# Design review: a minibinder against a Pseudoteredinibacter DUF3081 protein

The starting design is a 78-residue minibinder that sets its first helix and fourth strand against the target, a DUF3081 domain-containing protein from Pseudoteredinibacter. All structures and binding effects described here are computed, not measured.

Target sequence: MSSPQDRRRILLAAGLIQAHGHQQDGVYHLDQVQLDKGPDGYQICLHYNGVNLNLGFHHTLNSDAANRRELEAFYDRLDRIIKNYS

Starting design: QVVPEELYELAFLWVPLLDDVVLEGARIDRERGRITFYLRRRSTGRRFALTFIYDPEEDAFYFRPPDGEPPEAVLPPQ

Predicted starting complex, target first:
Amino acid sequence: MSSPQDRRRILLAAGLIQAHGHQQDGVYHLDQVQLDKGPDGYQICLHYNGVNLNLGFHHTLNSDAANRRELEAFYDRLDRIIKNYS
Amino acid sequence: QVVPEELYELAFLWVPLLDDVVLEGARIDRERGRITFYLRRRSTGRRFALTFIYDPEEDAFYFRPPDGEPPEAVLPPQ
């Protein structure tokens, strides 16, 4: 179960990556994070350091992080983007 | 029903990530737990509405794609 705070940081970072990132082949790149939106535009797919975070239409959050440390590193990167580009 | 205020913020954060739309306005119906966004499709100029409906079991807003007609949404008057 994702917290509202986790969903907020994902959406904030995604918006900043879209606004400030470099777009290549439909994917936005900023600070080693990639943003790809699903075919219908209602899924947020973020990639960083071999880990995916997916936030779906019904606010379901899924990740393929191997452990808590990888997930925390991902969130730390998103928090840094929010700080630097806000 | 009472929707946590932070969830309205989440709905606003999602709108800029939608493809091919411009936000023209919003209306919050706190009694029904709904927020309606009034949008314009950038490519065609067509106006439409997207309603986020609170789902208390998921503690999250639920919304419809822009091309669909939401089952319980009220379209803005034109």

Along the binder's helix, Leu10, Leu13, Trp14 and Leu17 cover a largely hydrophobic patch that includes target Leu11, Leu12, Ala14, Tyr42 and Ile44. Salt bridges flank it, joining binder Glu9 to target Arg8 and binder Asp19 to target Lys37. On the fourth strand, binder Ala60, Tyr62 and Phe63 meet target Phe57, His58 and His59. Each candidate is compared with its parent, the best design so far, and mutations always refer to binder residues.

## 1. Asp59→Glu

The binder bearing Asp59→Glu is predicted to perform like the parent. On the fourth strand, the aspartate only grazes target Arg7, while the longer glutamate rests against target Met1. Keeping the charge and extending the reach brings no evident benefit, so the starting design remains the parent.

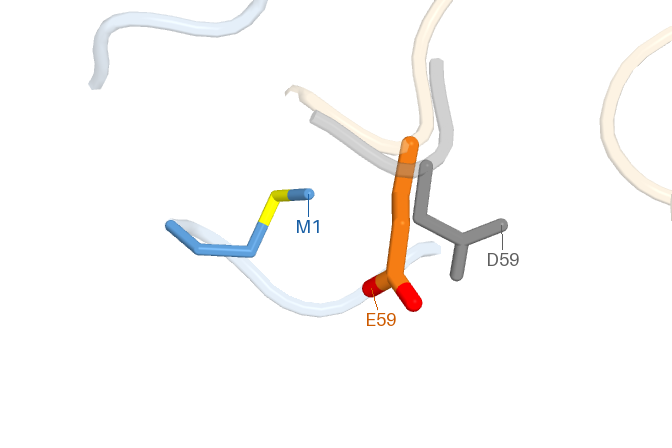
Asp59→Glu beside target Met1, with the old side chain in gray, the new one in orange and the target in blue. Each close-up shows one of several predicted models, with close polar atoms joined by dashes; some don't hold up in repeat predictions, and the text doesn't count them.

## 2. Tyr62→Phe

Introduce Tyr62→Phe and what you get is essentially no shift in predicted binding. Tyrosine at this fourth-strand position contacts target Phe57 and His58, whereas phenylalanine keeps only His58. The hydroxyl appears dispensable in this setting, but the mutation is not carried forward.

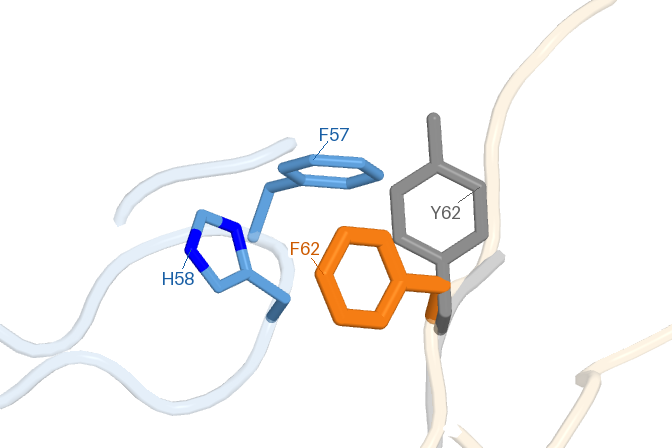
Tyr62→Phe with target Phe57 and His58.

## 3. Leu7→Ile and Leu10→Lys

Consider Leu7→Ile with Leu10→Lys, a pair that greatly worsens predicted binding. In the parent's helix, Leu7 brushes target Arg7, and Leu10 lies against target Arg7, Arg8 and Leu11. The candidate cannot be placed reliably on the target. Putting a positive charge beside two arginines is a plausible cause, although the β-branched isoleucine may also strain the helix. Neither mutation is kept.

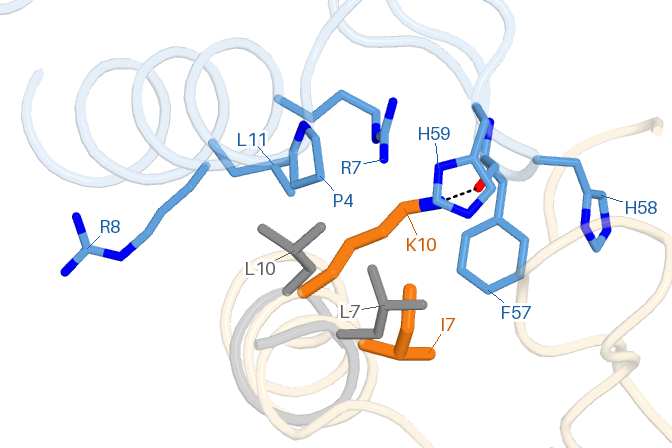
Leu7→Ile and Leu10→Lys with target residues including Pro4, Arg7, Arg8 and Leu11.

## 4. Trp14→Met and Pro16→Gly

In the modelled complex, Trp14→Met with Pro16→Gly is an affinity-enhancing change. Both sit in the binder's helix. Tryptophan contacts target Leu11, Tyr42, Ile44 and Leu55, while methionine reaches Leu11 and Phe57. The proline's backbone hydrogen bond to target Gln18 gives way to a glancing contact from glycine. Binder Leu10 also trades target Arg7 for Pro4, and binder Glu9 loses its packing against target Arg8.

These contacts do not readily explain the gain. Proline lacks the amide hydrogen that helical bonding uses, so removing it may let the helix settle better. This candidate becomes the parent.

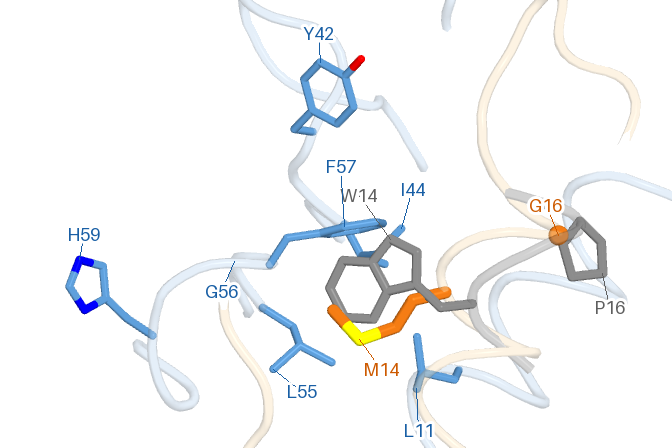
Trp14→Met and Pro16→Gly with target residues including Leu11, Tyr42, Ile44 and Phe57.

## 5. Met14→Trp

The affinity prediction for Met14→Trp is an improvement over the parent. The restored tryptophan keeps methionine's contacts with target Leu11 and Phe57 and adds Tyr42, while binder Leu17 gains a backbone hydrogen bond to target Gln18. The broad indole probably fills this aromatic site better than a slender methionine.

This new parent differs from the start only by Pro16→Gly, so the previous gain appears to come from the glycine, in spite of the methionine.

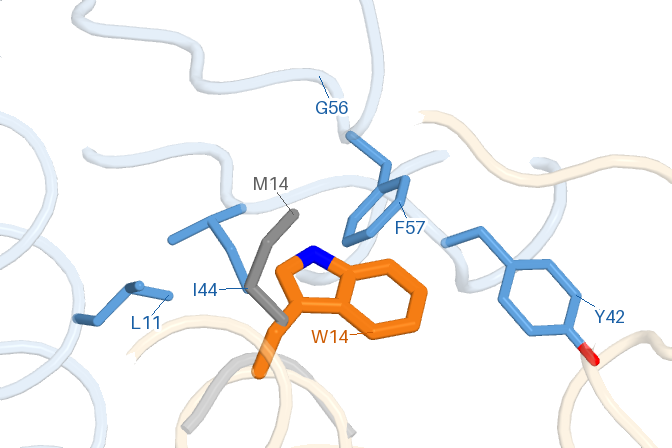
Met14→Trp among target Leu11, Tyr42, Ile44, Gly56 and Phe57.

## 6. Asp19→Tyr

From what the model says, Asp19→Tyr likely diminishes binding by a wide margin. In the loop after the binder's helix, aspartate forms a salt bridge with target Lys37 and a hydrogen bond with target Tyr28. Tyrosine makes neither and only skims Lys37. Backbone hydrogen bonds from binder Leu17 to target Gln18 and binder Asp59 to target Arg7 also disappear. The site seems to need a compact negative charge, and Asp19 stays.

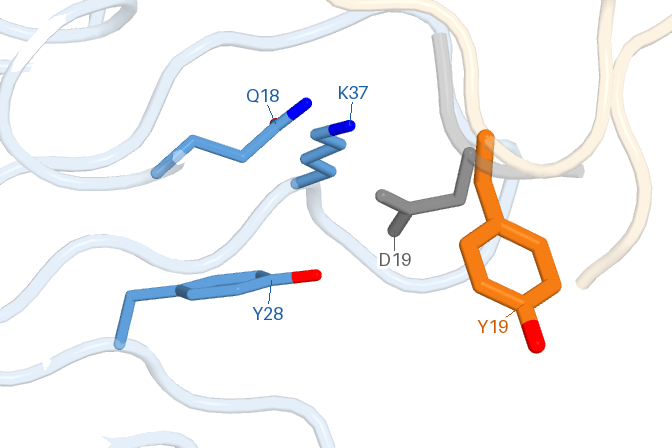
Asp19→Tyr with target Gln18, Tyr28 and Lys37.

## 7. Trp14→Phe and Leu18→Asn

The binder bearing Trp14→Phe and Leu18→Asn is predicted to fall far short of the parent. The parent's Trp14 and its loop residue Leu18 both lean on target Tyr42, and the candidate has no dependable bound arrangement to compare. A smaller ring and a polar amide could each strip hydrophobic cover from that tyrosine, but their effects cannot be separated. The parent is unchanged.

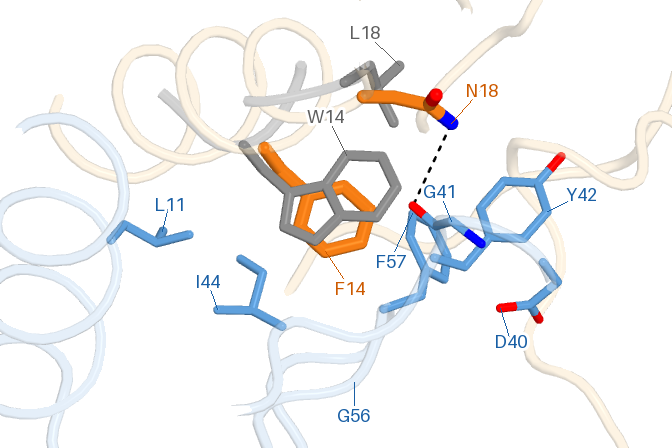
Trp14→Phe and Leu18→Asn with target residues including Leu11, Tyr42, Ile44 and Phe57.

## 8. Leu13→Phe and Phe52→Pro

Introduce Leu13→Phe with Phe52→Pro and the result is a steep decline in predicted binding. Either side chain at helix position 13 contacts target Leu11 and Leu12, and neither residue at third-strand position 52 holds a steady target contact. The losses lie elsewhere: binder Leu7 leaves target Pro4, binder Phe63 leaves target Phe57, and binder Leu17 loses its bond to target Gln18. Proline may disrupt the sheet, though crowding by the new phenylalanine is also possible. Both are dropped.

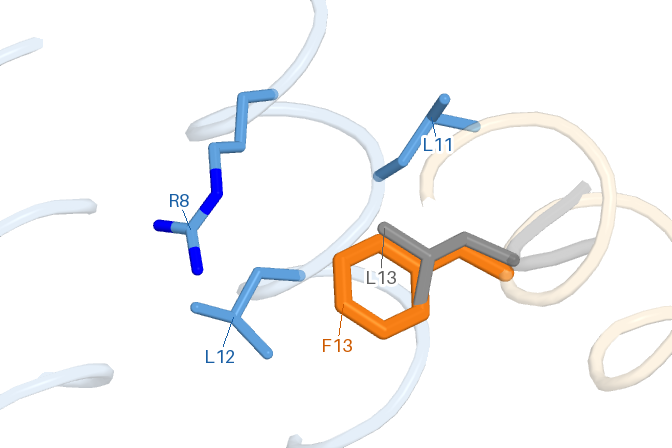
Leu13→Phe with target Arg8, Leu11 and Leu12.

## 9. Asp59→Thr and Phe63→Leu

Consider Asp59→Thr with Phe63→Leu, which together worsen predicted binding. Both fourth-strand positions keep their partners: threonine retains the backbone hydrogen bond to target Arg7, and leucine still meets target Phe57. The contacts therefore leave the decline unexplained. Losing a negative charge near arginine, or a pairing of aromatic rings, might account for it. The parent stands.

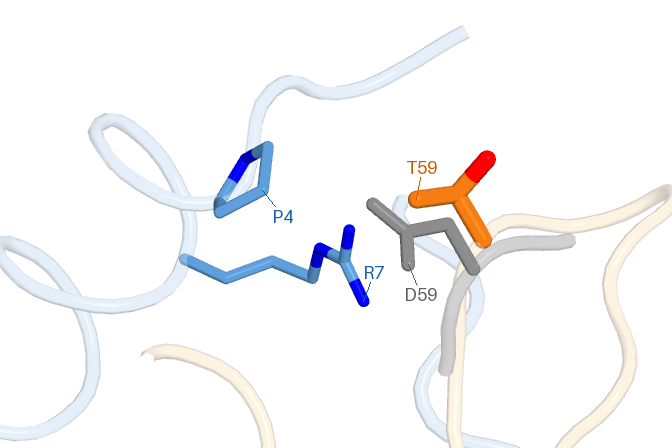
Asp59→Thr with target Pro4 and Arg7.

## 10. Phe48→His and Leu75→Tyr

For the modelled complex, Phe48→His with Leu75→Tyr is a strongly affinity-reducing change. Binder Phe48, on the third strand, and Leu75, in a loop near the chain's end, each make only light contact with target Tyr42. Histidine preserves that touch, while the new tyrosine finds no lasting partner. Binder Leu10 also loses target Pro4, and binder Leu17 its bond to target Gln18. Such indirect losses suggest disturbed packing within the binder, and neither mutation is retained.

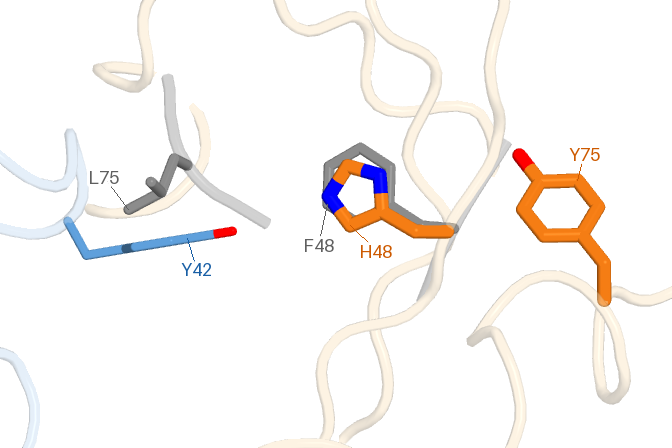
Phe48→His and Leu75→Tyr near target Tyr42, with the parent overlaid on the candidate's pose.

## 11. Phe48→Asn and Phe52→Arg

The affinity prediction for Phe48→Asn with Phe52→Arg is a large decline from the parent. On the third strand, asparagine gives up the faint contact with target Tyr42. Arginine hydrogen-bonds to target His59 and the backbone of target Phe57, where phenylalanine had no stable contact. Binder Trp14 and Leu75 gain hydrogen bonds with target Tyr42, while binder Leu17 loses its bond to target Gln18.

Added hydrogen bonds do not guarantee a better design: replacing two aromatics with polar residues may cost the fold more than the interface gains. The parent is kept.

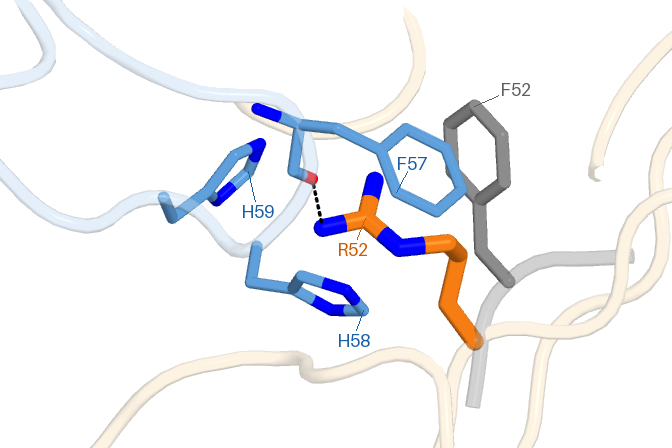
Phe52→Arg with target Phe57, His58 and His59.

## 12. Leu18→Gln and Phe61→Thr

According to the model, Leu18→Gln with Phe61→Thr likely weakens binding severely. In the parent, Leu18 rests on target Tyr42, and fourth-strand Phe61 just reaches target Phe57 and His58. The candidate's placement is too uncertain to read new contacts. As in candidate 7, a polar residue at binder position 18 accompanies a large loss, but again a second mutation could be responsible. Neither is adopted.

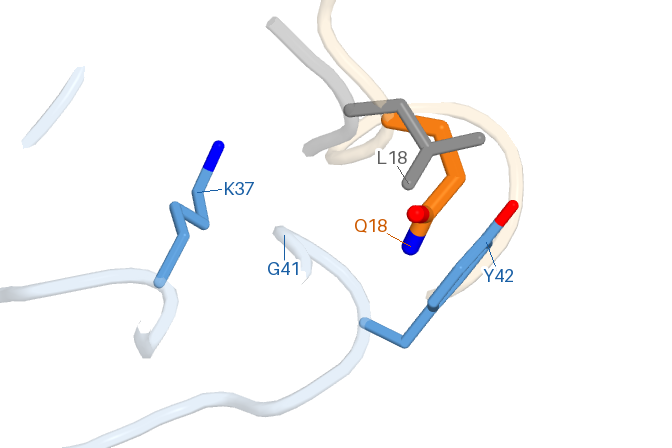
Leu18→Gln with target Lys37, Gly41 and Tyr42.

## 13. Asp55→Glu and Tyr62→Phe

The binder bearing Asp55→Glu and Tyr62→Phe is predicted to outperform the parent. On the third strand, aspartate grazes target His59, while glutamate has no consistent target contact. At binder position 62, phenylalanine keeps target His58 and adds Thr60. Other contacts form too: binder Trp14 hydrogen-bonds to the backbone of target Tyr42, binder Leu50 meets target Phe57, and the backbone of binder Phe63 bonds to target His58.

The sheet seems to seat more closely. Tyr62→Phe alone is neutral in the starting design, so the gain may depend on Glu55, on the Gly16 background, or on the combination. Both mutations pass into the new parent.

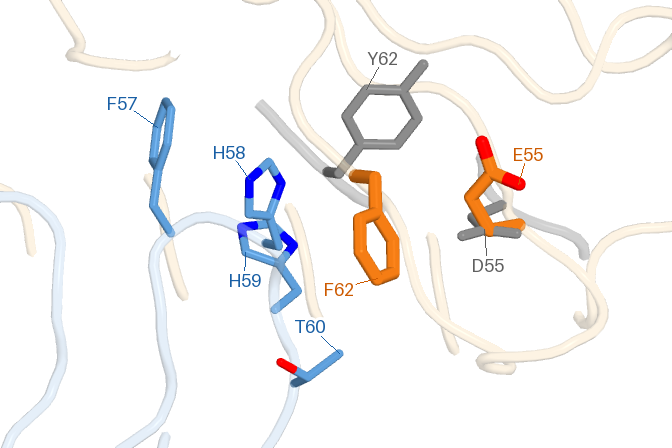
Asp55→Glu and Tyr62→Phe with target Phe57, His58, His59 and Thr60.

## 14. Trp14→Gln and Phe62→Tyr

Introduce Trp14→Gln with Phe62→Tyr and predicted binding declines. Tryptophan spans target Leu11, Tyr42, Ile44, Phe57 and His59 and bonds to the Tyr42 backbone; glutamine retains only Leu11. The tyrosine keeps target His58 and exchanges Thr60 for His59. Binder Phe63 shifts its backbone hydrogen bond from target His58 to Phe57 and picks up Tyr42, while binder Arg41 and Phe52 lose target Tyr42 and His59, respectively. Loss of the indole is the likelier cause, consistent with candidate 5, though it is not isolated here. The parent stays.

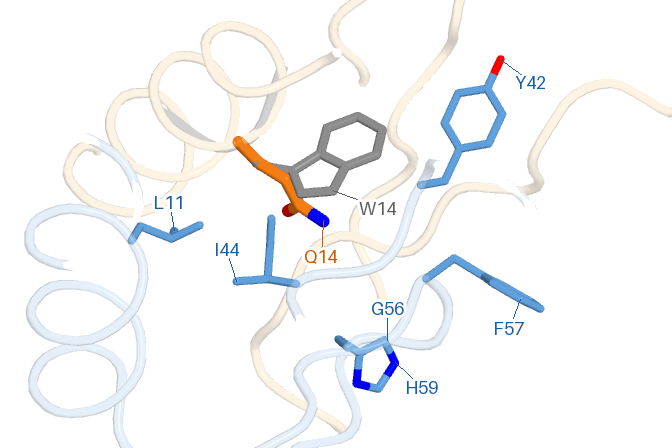
Trp14→Gln with target residues including Leu11, Tyr42, Ile44, Phe57 and His59.

## 15. Glu6→Asp and Phe52→Met

Consider Glu6→Asp with Phe52→Met, which sharply worsens predicted binding. Early in the helix, glutamate's contact with target Pro4 gives way to an aspartate salt bridge with target Arg8. Binder Phe52 sits against target Phe57 and His59 in this parent, whereas methionine scarcely reaches His59.

The binder also shifts on the target. Its Trp14 gains target Leu55 and Gly56, but its Leu7 and Leu10 leave target Pro4, and its Glu9 loses the salt bridge to target Arg8. The new bridge thus only replaces another, and the missing ring may loosen the sheet's support. Both mutations are set aside.

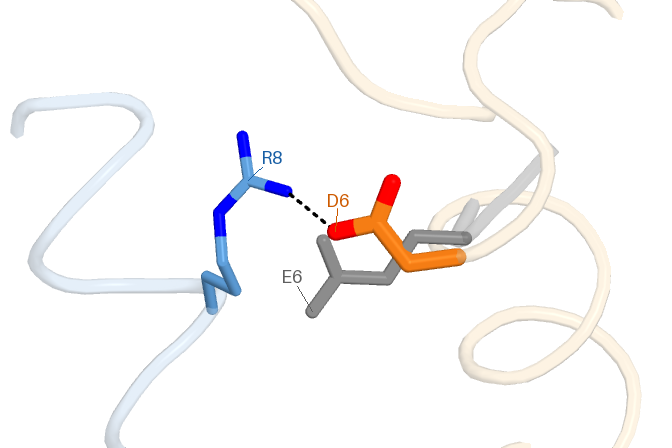
Glu6→Asp beside target Arg8, with the parent overlaid on the candidate's pose.

## 16. Leu17→Arg

For the binder in complex with the target, Leu17→Arg is predicted to reduce affinity greatly. At the end of the helix, leucine nestles among target Leu11, Ala14 and Ile44, while its backbone bonds to target Gln18 and Lys37. With arginine, no trustworthy complex emerges. A long, charged side chain probably cannot be buried in this hydrophobic spot, particularly near a lysine. Leu17 is retained.

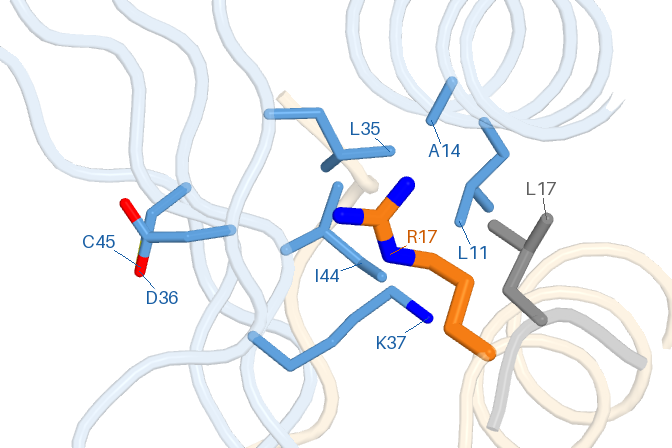
Leu17→Arg overlaid on the parent's pose, with target residues including Leu11, Ala14, Lys37 and Ile44.

## The best design and what the target favors

The best design overall is candidate 13: QVVPEELYELAFLWVGLLDDVVLEGARIDRERGRITFYLRRRSTGRRFALTFIYEPEEDAFFFRPPDGEPPEAVLPPQ

It carries Pro16→Gly, Asp55→Glu and Tyr62→Phe. Its predicted binding is far better than that of the start, and its interface is modelled with confidence.

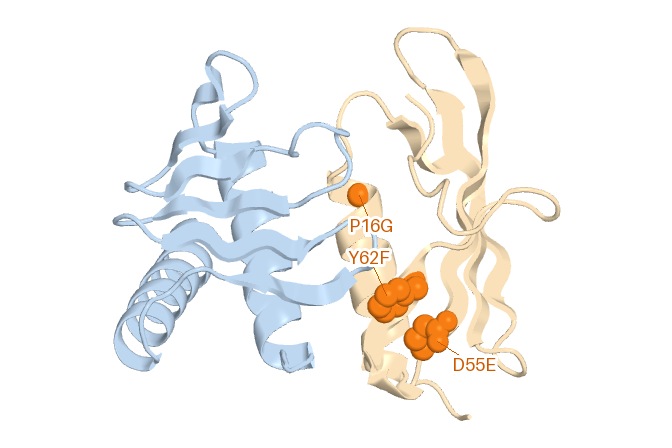
The final complex, with the target in pale blue, the binder in pale orange and the side chains that differ from the start as orange spheres.

The predictions favor a hydrophobic helix face over target Leu11 and Ile44, with tryptophan at binder position 14, leucine at 17, and glycine in preference to proline at 16. They also favor aspartate at binder position 19, facing target Lys37 and Tyr28. These preferences have the clearest support. Binder Leu10 and Leu18 extend the hydrophobic face, although the evidence for them comes from paired mutations, and binder Glu9 and Asp59 offer negative charges to target Arg8 and Arg7.

On the sheet, the favored design presents Phe52, Phe62 and Phe63 to the target stretch from Phe57 to Thr60. Every candidate that replaces binder Phe48, Phe52, Phe61 or Phe63 fares worse, always alongside another mutation, so keeping these rings is the cautious choice. The predictions argue against positive charges on the hydrophobic helix face, smaller residues at binder position 14, and polar residues or proline in place of the sheet's aromatics, even where those rings make little contact with the target.